# Minibinder interface with a universal stress protein family protein

Target, a universal stress protein family protein: MQLKENTMICVTQQKTCARLIKTGVQIQEKQGGNIFVVHVAPIGWNILGNSKEGEALDYLFDISKEVGAHMTVLRSSEVVKTIIDFCEKHAIRTIVLGESREKSADNNVIAKLSKKIGNSIDIKVLATD

Starting binder: SLKKEIKKLGKDPEKINKFLAREAIKRSLKLAKEKKLNKRETKKAFFKIAAEIISLMESDEIDFNYLDDQLKKALAAQ

Computed backbone of the complex, before any changes:
């Protein structure tokens, strides 16, 4: 039997992470494997877009624990590279990302990631508005 | 200084997570004793202190399941 590989949920904001995590759980229920909740925090930016970074981390971890996810924070301004490196290290089959009409940075990450990954990893994009 | 100690860790995730857990636990337990915090309040202080230490890091992989496990062990030992 071929082992099912893992699901990575890339969260960018505290207010949208619950929806992304819910989608990741639905994927993991079908494909198996482990769930990784990942926040890439660019250098100088507030964690999860919240100036009260400790509260943001506490909130994210509580949700992640409820679904049995591994929660990782990566401090890096090389967001796309960091995501790709994480996918290779943790055998990620599916990435869940959010997109927004108001946040072109998230959409730029999705576009660059799709180009570099091609068909080797499934990318699930969720509208977060 | 704390920032100098962080630079000595290099890029080894295991060393980084052990250091972060140790420092965040030490500081949160000290605050809990000073302010008589319950376990819930101590956990909140732990995450606040962890976020402050992480802000001094430039390129690290932080495993929050490991951090939580270490905090639980430290609280149980009291």
């Amino acid at each position: 039997m071929q082992l099912k590989e893992n699901t990575m949920i890339c969260v960018t904001q505290q207010k949208t992470c619950a929806r992304l995590i819910k989608t990741g759980v639905q994927i993991q229920e079908k494909q198996g494997g482990n769930i990784f909740v990942v926040h890439v925090a660019p250098i100088g930016w507030n964690i999860l877009g919240n100036s009260k970074e400790g509260e943001a981390l506490d909130y994210l971890f509580d949700i992640s624990k409820e679904v049995g996810a591994h929660m990782t924070v990566l401090r890096s301004s090389e967001v796309v590279k960091t995501i790709i490196d994480f996918c290779e290290k943790h055998a990620i089959r599916t990435i869940v990302l959010g997109e927004s009409r108001e946040k072109s940075a998230d959409n730029n990450v999705i576009a660059k990631l799709s180009k570099k990954i091609g068909n080797s990893i499934d990318i699930k994009v969720l509208a977060t508005d | 200084s704390l920032k100098k100690e962080i630079k000595k860790l290099g890029k080894d995730p295991e060393k980084i997570n052990k250091f972060l857990a140790r420092e965040a636990i030490k500081r949160s337990l000290k605050l809990a004793k000073e302010k008589k915090l319950n376990k819930r309040e101590t956990k909140k202080a732990f995450f606040k202190i962890a976020a402050e230490i992480i802000s001094l890091m430039e390129s690290d992989e932080i495993d929050f399941n490991y951090l939580d496990d270490q905090l639980k062990k430290a609280l149980a030992a009291q």

None of these binders was made or tested; all structures and binding effects were computed.

## The strand pairing and helix 4

The first mutant carried p.Glu61Arg. Glu61, on the binder's strand, lay against target Thr72 and Leu74, with a salt bridge to Lys89 and a hydrogen bond to His90. The prediction was that this binder might well bind less avidly, and the starting design was retained. No reliable bound arrangement emerged, though a positive charge facing target Lys89 was a plausible cause.

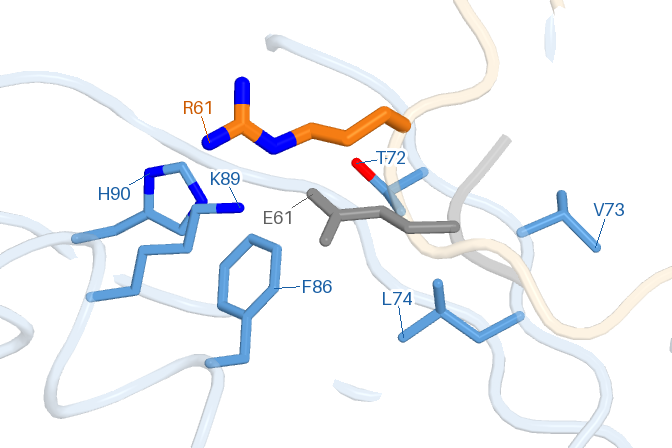
The p.Glu61Arg site, with the old side chain in gray, the new one in orange, and target residues including Thr72, Leu74, Lys89 and His90 in blue. In every panel, a dashed line is a polar contact in that particular model; a bond that most other predictions lack is treated as absent in the text.

The edit p.Phe64Gln replaced a helix 4 ring that nestled among target Leu57, Phe61, Met71 and Val73, while its backbone hydrogen-bonded to that of Met71. The predicted consequence was far worse binding, and the edit was dropped. The binder could not be placed with confidence; a polar amide probably suited this hydrophobic patch poorly.

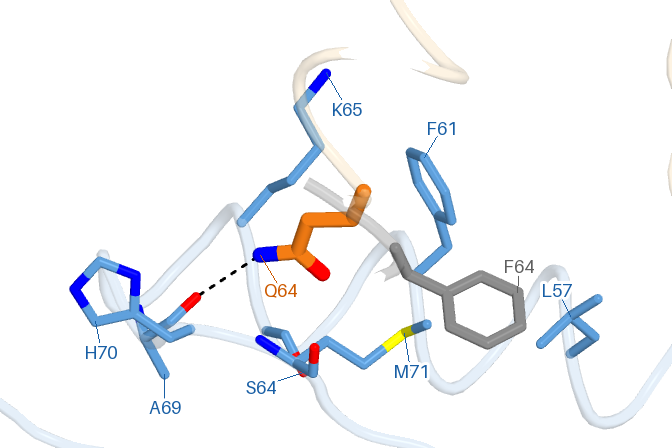
The p.Phe64Gln site with target residues including Leu57, Phe61 and Met71.

In p.Ser59His, the old residue was a binder loop serine that only grazed target Arg75. The binder bearing this edit was predicted to stick better than the starting design and became the best design so far. His59 brushed target Arg75, Ser76 and Ser77. The larger side chain may have covered more surface, although such light contacts explained little.

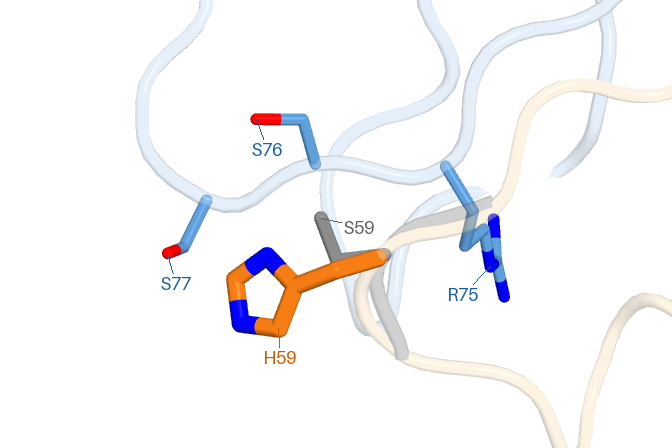
The p.Ser59His site with target Arg75, Ser76 and Ser77.

Next, p.Asp68Tyr changed a helix 4 aspartate that rested on target Phe61 and formed a salt bridge with Lys65. Grafting it onto the best design so far greatly improved the predicted grip, and it was carried forward. Tyr68 stayed on target Phe61 without the salt bridge, and binder Asp63 gained a hydrogen bond to target His70. In this background, a ring may have covered the phenylalanine better than a carboxylate did.

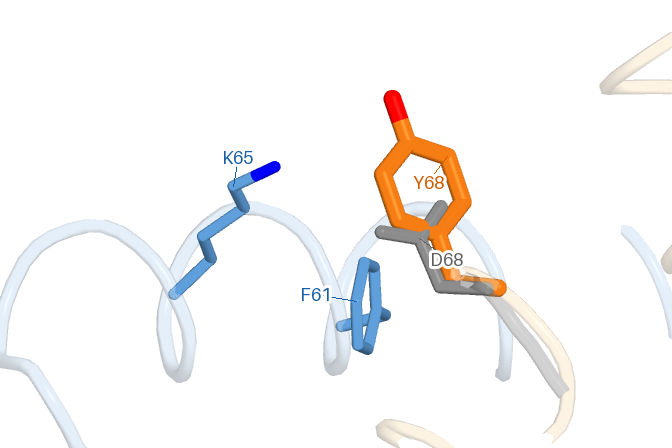
The p.Asp68Tyr site with target Phe61 and Lys65.

The p.Phe64Ile mutant returned to the ring seated among target Leu57, Phe61, Met71 and Val73. In the model it appeared to bind about as tightly as the best design so far, which kept Phe64. Ile64 no longer reached target Leu57 but retained the other contacts and the backbone bond. Set beside the glutamine result, this suggested that hydrophobicity mattered more here than aromaticity.

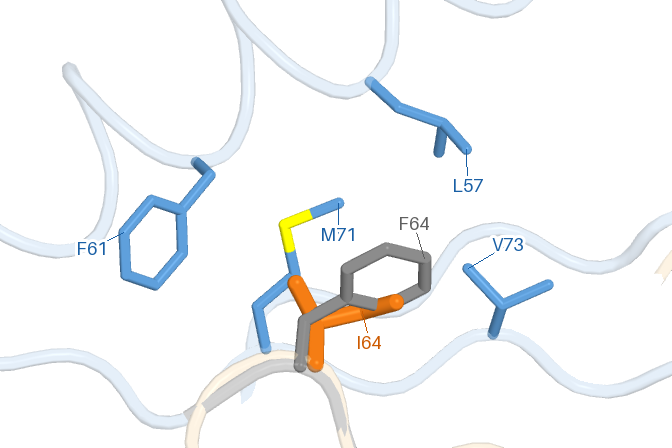
The p.Phe64Ile site with target Leu57, Phe61, Met71 and Val73.

With p.Glu61Leu, the residue replaced was the strand glutamate that touched target Thr72 and Leu74 and paired with Lys89. The edit seemed to hurt predicted binding badly and was set aside. Leu61 preserved the packing but not the salt bridge, and binder Asp63 and Asn65 lost their contacts with target His70. Nonpolar contact apparently could not substitute for the charge pair.

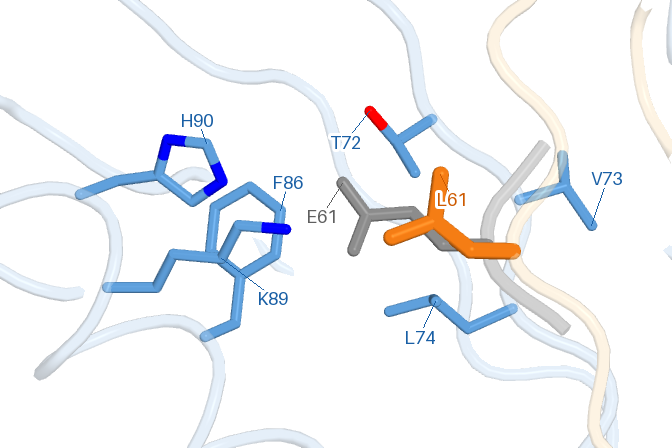
The p.Glu61Leu site with target residues including Thr72, Leu74, Phe86 and Lys89.

## The strand and its flanking segments

In binder helix 3, p.Lys48Tyr replaced a lysine that scarcely reached target Gly54. The model indicated that this binder might well bind far less avidly, so Lys48 stayed. Tyr48 lay against target Gly54 and Glu55, and binder Tyr68 reached target Lys65, while binder Asp63 lost its bond to target His70. These contacts did not explain so large a drop; removing a positive charge near an acidic stretch of the target may have contributed.

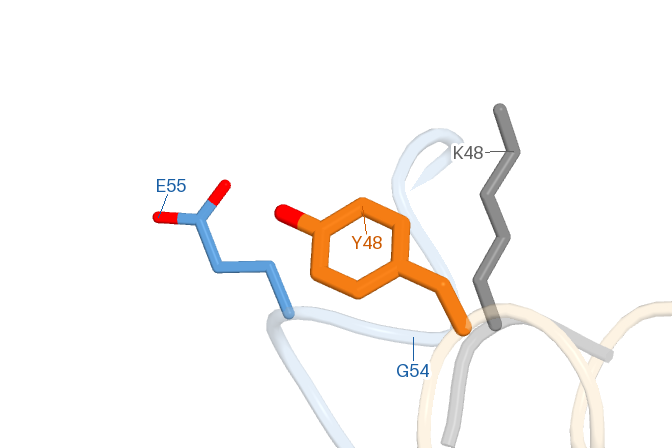
The p.Lys48Tyr site with target Gly54 and Glu55.

The edit p.Glu58Tyr concerned a binder loop glutamate that leaned on target Ile43. Its computed consequence was weaker binding, and it was not kept. Tyr58 still met Ile43, and binder Asn65 gained a hydrogen bond to the backbone of target Ala69. Nothing in these contacts accounted for the decline.

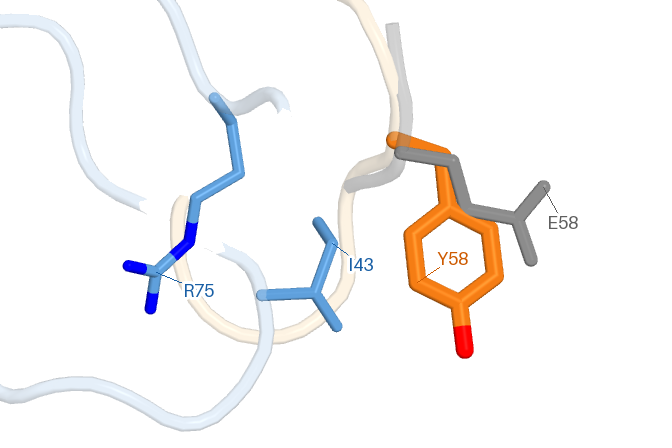
The p.Glu58Tyr site with target Ile43 and Arg75.

The p.Glu61Met mutant again exchanged the glutamate lying across target Thr72 and Leu74 and bridging to Lys89. It was predicted to stick worse than the best design so far, so Glu61 remained. Met61 kept the packing but lost the salt bridge, and the bond from binder Asp63 to target His70 disappeared. Arginine, leucine and methionine had all fallen short, pointing to a preference for negative charge here.

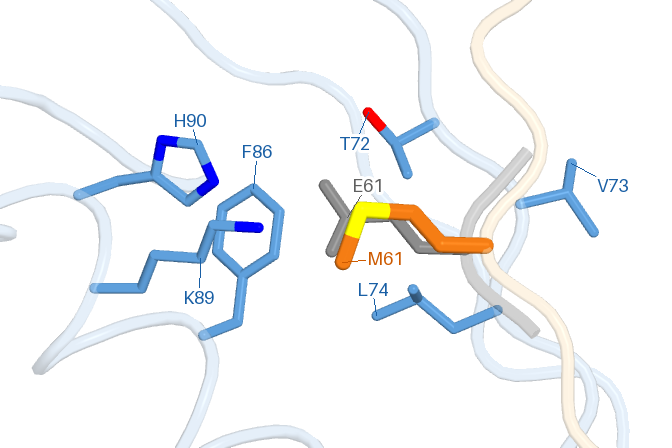
The p.Glu61Met site with target residues including Thr72, Leu74 and Lys89.

In helix 4, p.Tyr68Met replaced the ring resting on target Phe61. Adding this edit to the best design so far left the modelled grip about unchanged, and Tyr68 was retained. Met68 also touched target Phe61, although binder Phe64 no longer did, and binder Lys72 was no longer close to the like charge of target Lys65. A ring therefore seemed dispensable at position 68.

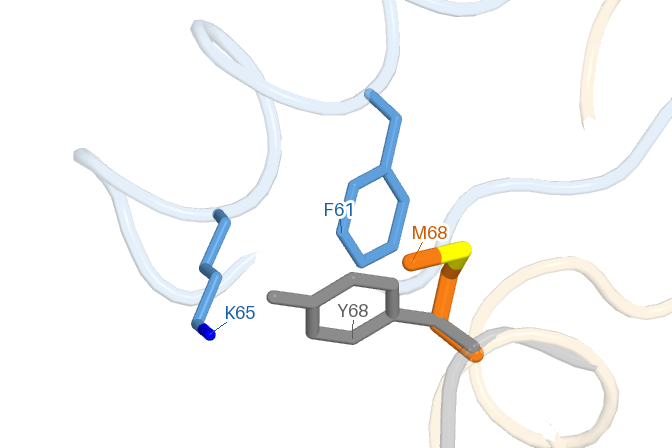
The p.Tyr68Met site with target Phe61 and Lys65.

The edit p.Asp60Gly removed the side chain of a strand residue whose backbone paired with that of target Arg75. The binder appeared to bind more tightly in the prediction and became the best design so far, now carrying His59, Gly60 and Tyr68. The backbone pairing persisted, and hydrogen bonds formed from binder Ser55 to target Glu53 and from binder Glu61 to target His90. Binder Glu58 left target Ile43, and binder Asp63 and Asn65 left target His70. Glycine's flexibility may have let the loop and strand settle differently.

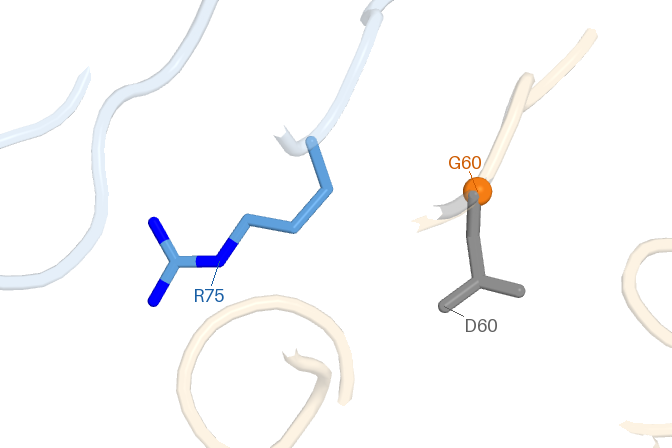
The p.Asp60Gly site with target Arg75.

Then p.Tyr68Asp put the starting residue back in place of the tyrosine on target Phe61. It seemed roughly neutral for predicted binding, and Tyr68 stayed. Asp68 touched Phe61 and recovered the salt bridge to target Lys65. Tyrosine's earlier large advantage thus did not recur with Gly60 present. It may have depended on the rest of the binder, though the contacts did not show how.

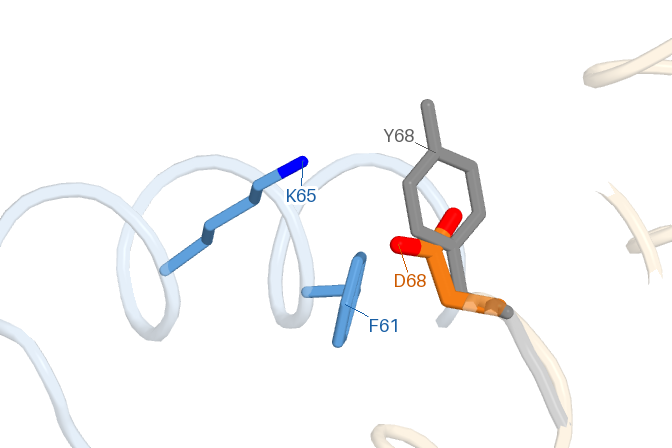
The p.Tyr68Asp site with target Phe61 and Lys65.

## Helix 3 and the end of the strand

The p.Lys43Arg mutant altered a helix 3 lysine that formed salt bridges with target Asp58 and Asp62. By prediction, this binder might well bind much as before, and Lys43 was kept. Arg43 made the same bridges, and binder Ile54 gained contact with target Ile47. Either positive side chain seemed able to serve these aspartates.

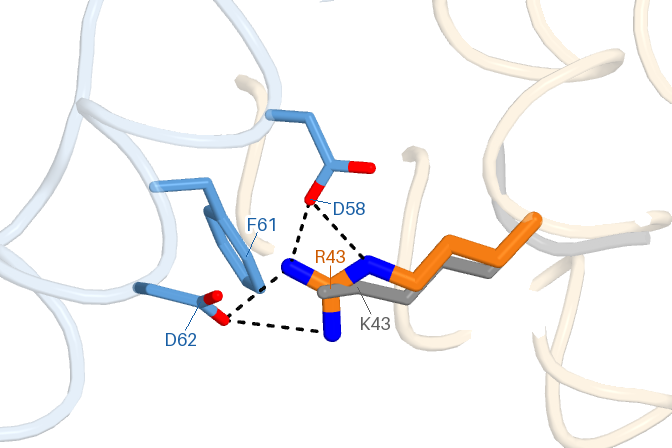
The p.Lys43Arg site with target Asp58, Phe61 and Asp62.

Further along helix 3, p.Ser55Asp replaced a serine that hydrogen-bonded to target Glu53 and, through its backbone, to Arg75. Predicted binding held about level, and the edit was not adopted. Asp55 kept the backbone bond but set a like charge beside Glu53. Binder Ile54 gained contact with target Ile47, while binder Glu61 lost its bond to target His90. The serine's side-chain bond was apparently not essential, and nearby target Arg75 may have softened the repulsion.

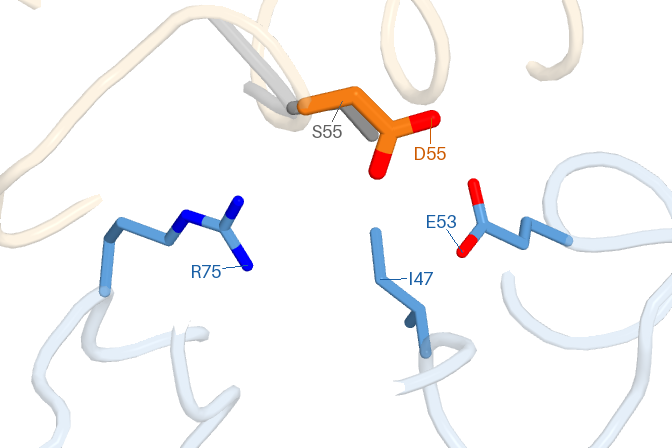
The p.Ser55Asp site with target Ile47, Glu53 and Arg75.

On the strand, p.Asp63Met changed an aspartate that by then only skimmed target Met71. This mutant was expected to stick about as well as the best design so far, which stood unchanged. Met63 made similarly faint contact, suggesting that the side chain contributed little in this background.

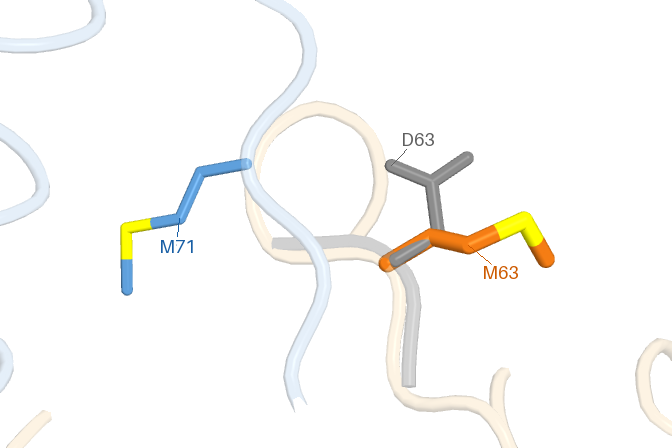
The p.Asp63Met site with target Met71.

The edit p.Ile54Glu replaced a helix 3 isoleucine whose backbone hydrogen-bonded to target Arg75. Grafting it onto the best design so far loosened the computed grip, so Ile54 stayed. Glu54 formed a salt bridge with Arg75, and binder Glu58 regained target Ile43, but the backbone bonds from binder residues 54, 55 and 57 to Arg75 were lost, as was the bond from binder Ser55 to target Glu53. The new carboxylate may have drawn the arginine out of a better arrangement.

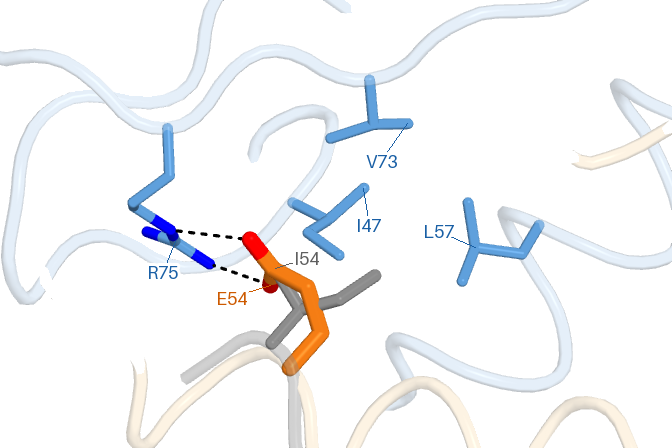
The p.Ile54Glu site with target Ile47, Leu57, Val73 and Arg75.

In p.Phe47Val, the old helix 3 ring spanned target Gly54, Leu57, Asp58 and Phe61. The modelled binder appeared to bind less tightly, and the edit was dropped. Val47 reached only Gly54 and Asp58, and binder Phe64 also lost target Phe61. Binder Tyr68 gained a hydrogen bond to target Asp58, and binder Lys72 moved clear of target Lys65. Valine was probably too short to cover the hydrophobic face of the target helix.

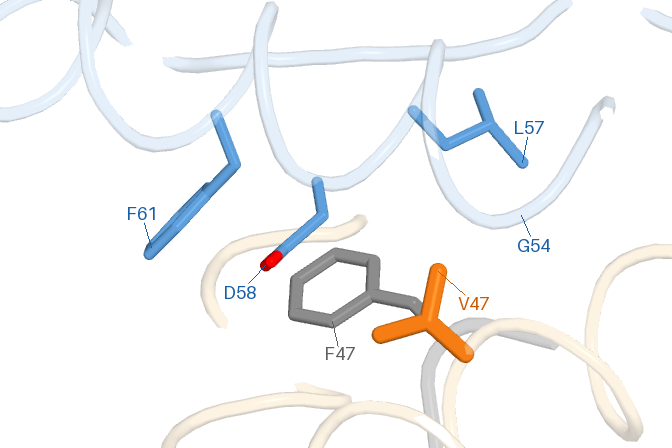
The p.Phe47Val site with target Gly54, Leu57, Asp58 and Phe61.

The p.Ala51His mutant exchanged a helix 3 alanine that sat against target Glu53. The edit seemed to hurt predicted binding and was not kept. His51 touched target Ile47, Glu53, Gly54 and Leu57, but the hydrogen bonds from binder Ser55 to target Glu53 and from binder Glu61 to target His90 were lost. The bulkier ring may have wedged the surfaces out of alignment.

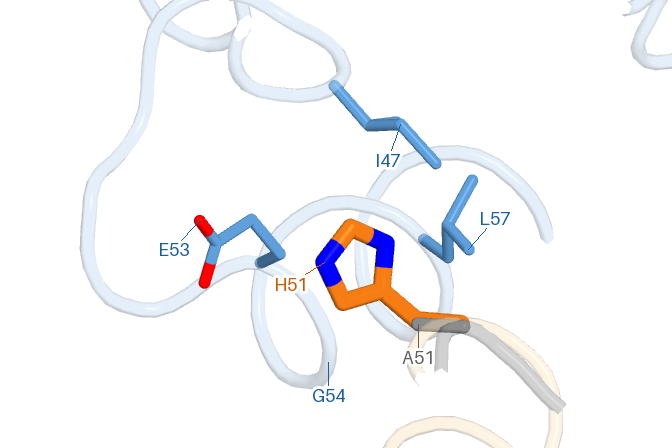
The p.Ala51His site with target Ile47, Glu53, Gly54 and Leu57.

## The whole interface

The best design overall was p.Ser59His/p.Asp60Gly/p.Asp68Tyr, which had a confidently modelled interface and was predicted to bind far better than the starting design.

Its sequence: SLKKEIKKLGKDPEKINKFLAREAIKRSLKLAKEKKLNKRETKKAFFKIAAEIISLMEHGEIDFNYLYDQLKKALAAQ

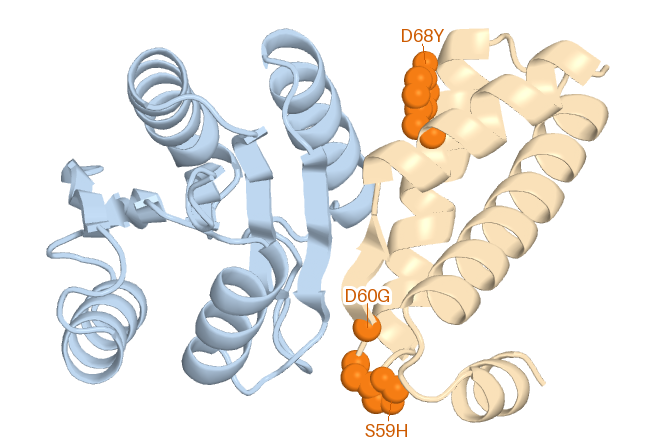
The final complex, with the target in pale blue, the binder in pale orange, and the side chains that differ from the start as orange spheres.

The predictions favored a binder whose backbone at positions 60, 62 and 64 paired with target Arg75, Val73 and Met71, with hydrophobic side chains covering the adjacent patch around target Leu57 and Phe61. That meant phenylalanine rather than valine at binder position 47, and phenylalanine or isoleucine rather than glutamine at 64. Around this core they favored complementary charges: glutamate at 61 for target Lys89, and lysine or arginine at 43 for target Asp58 and Asp62.

They also favored histidine at binder position 59, glycine at 60 and a small residue at 51. Tyrosine suited position 68, although methionine matched it, as did aspartate once Gly60 was present. The changes to avoid, by prediction, were removing the acid at 61, placing tyrosine at 48 or 58, and adding a glutamate at 54 at the expense of the backbone bonds to target Arg75.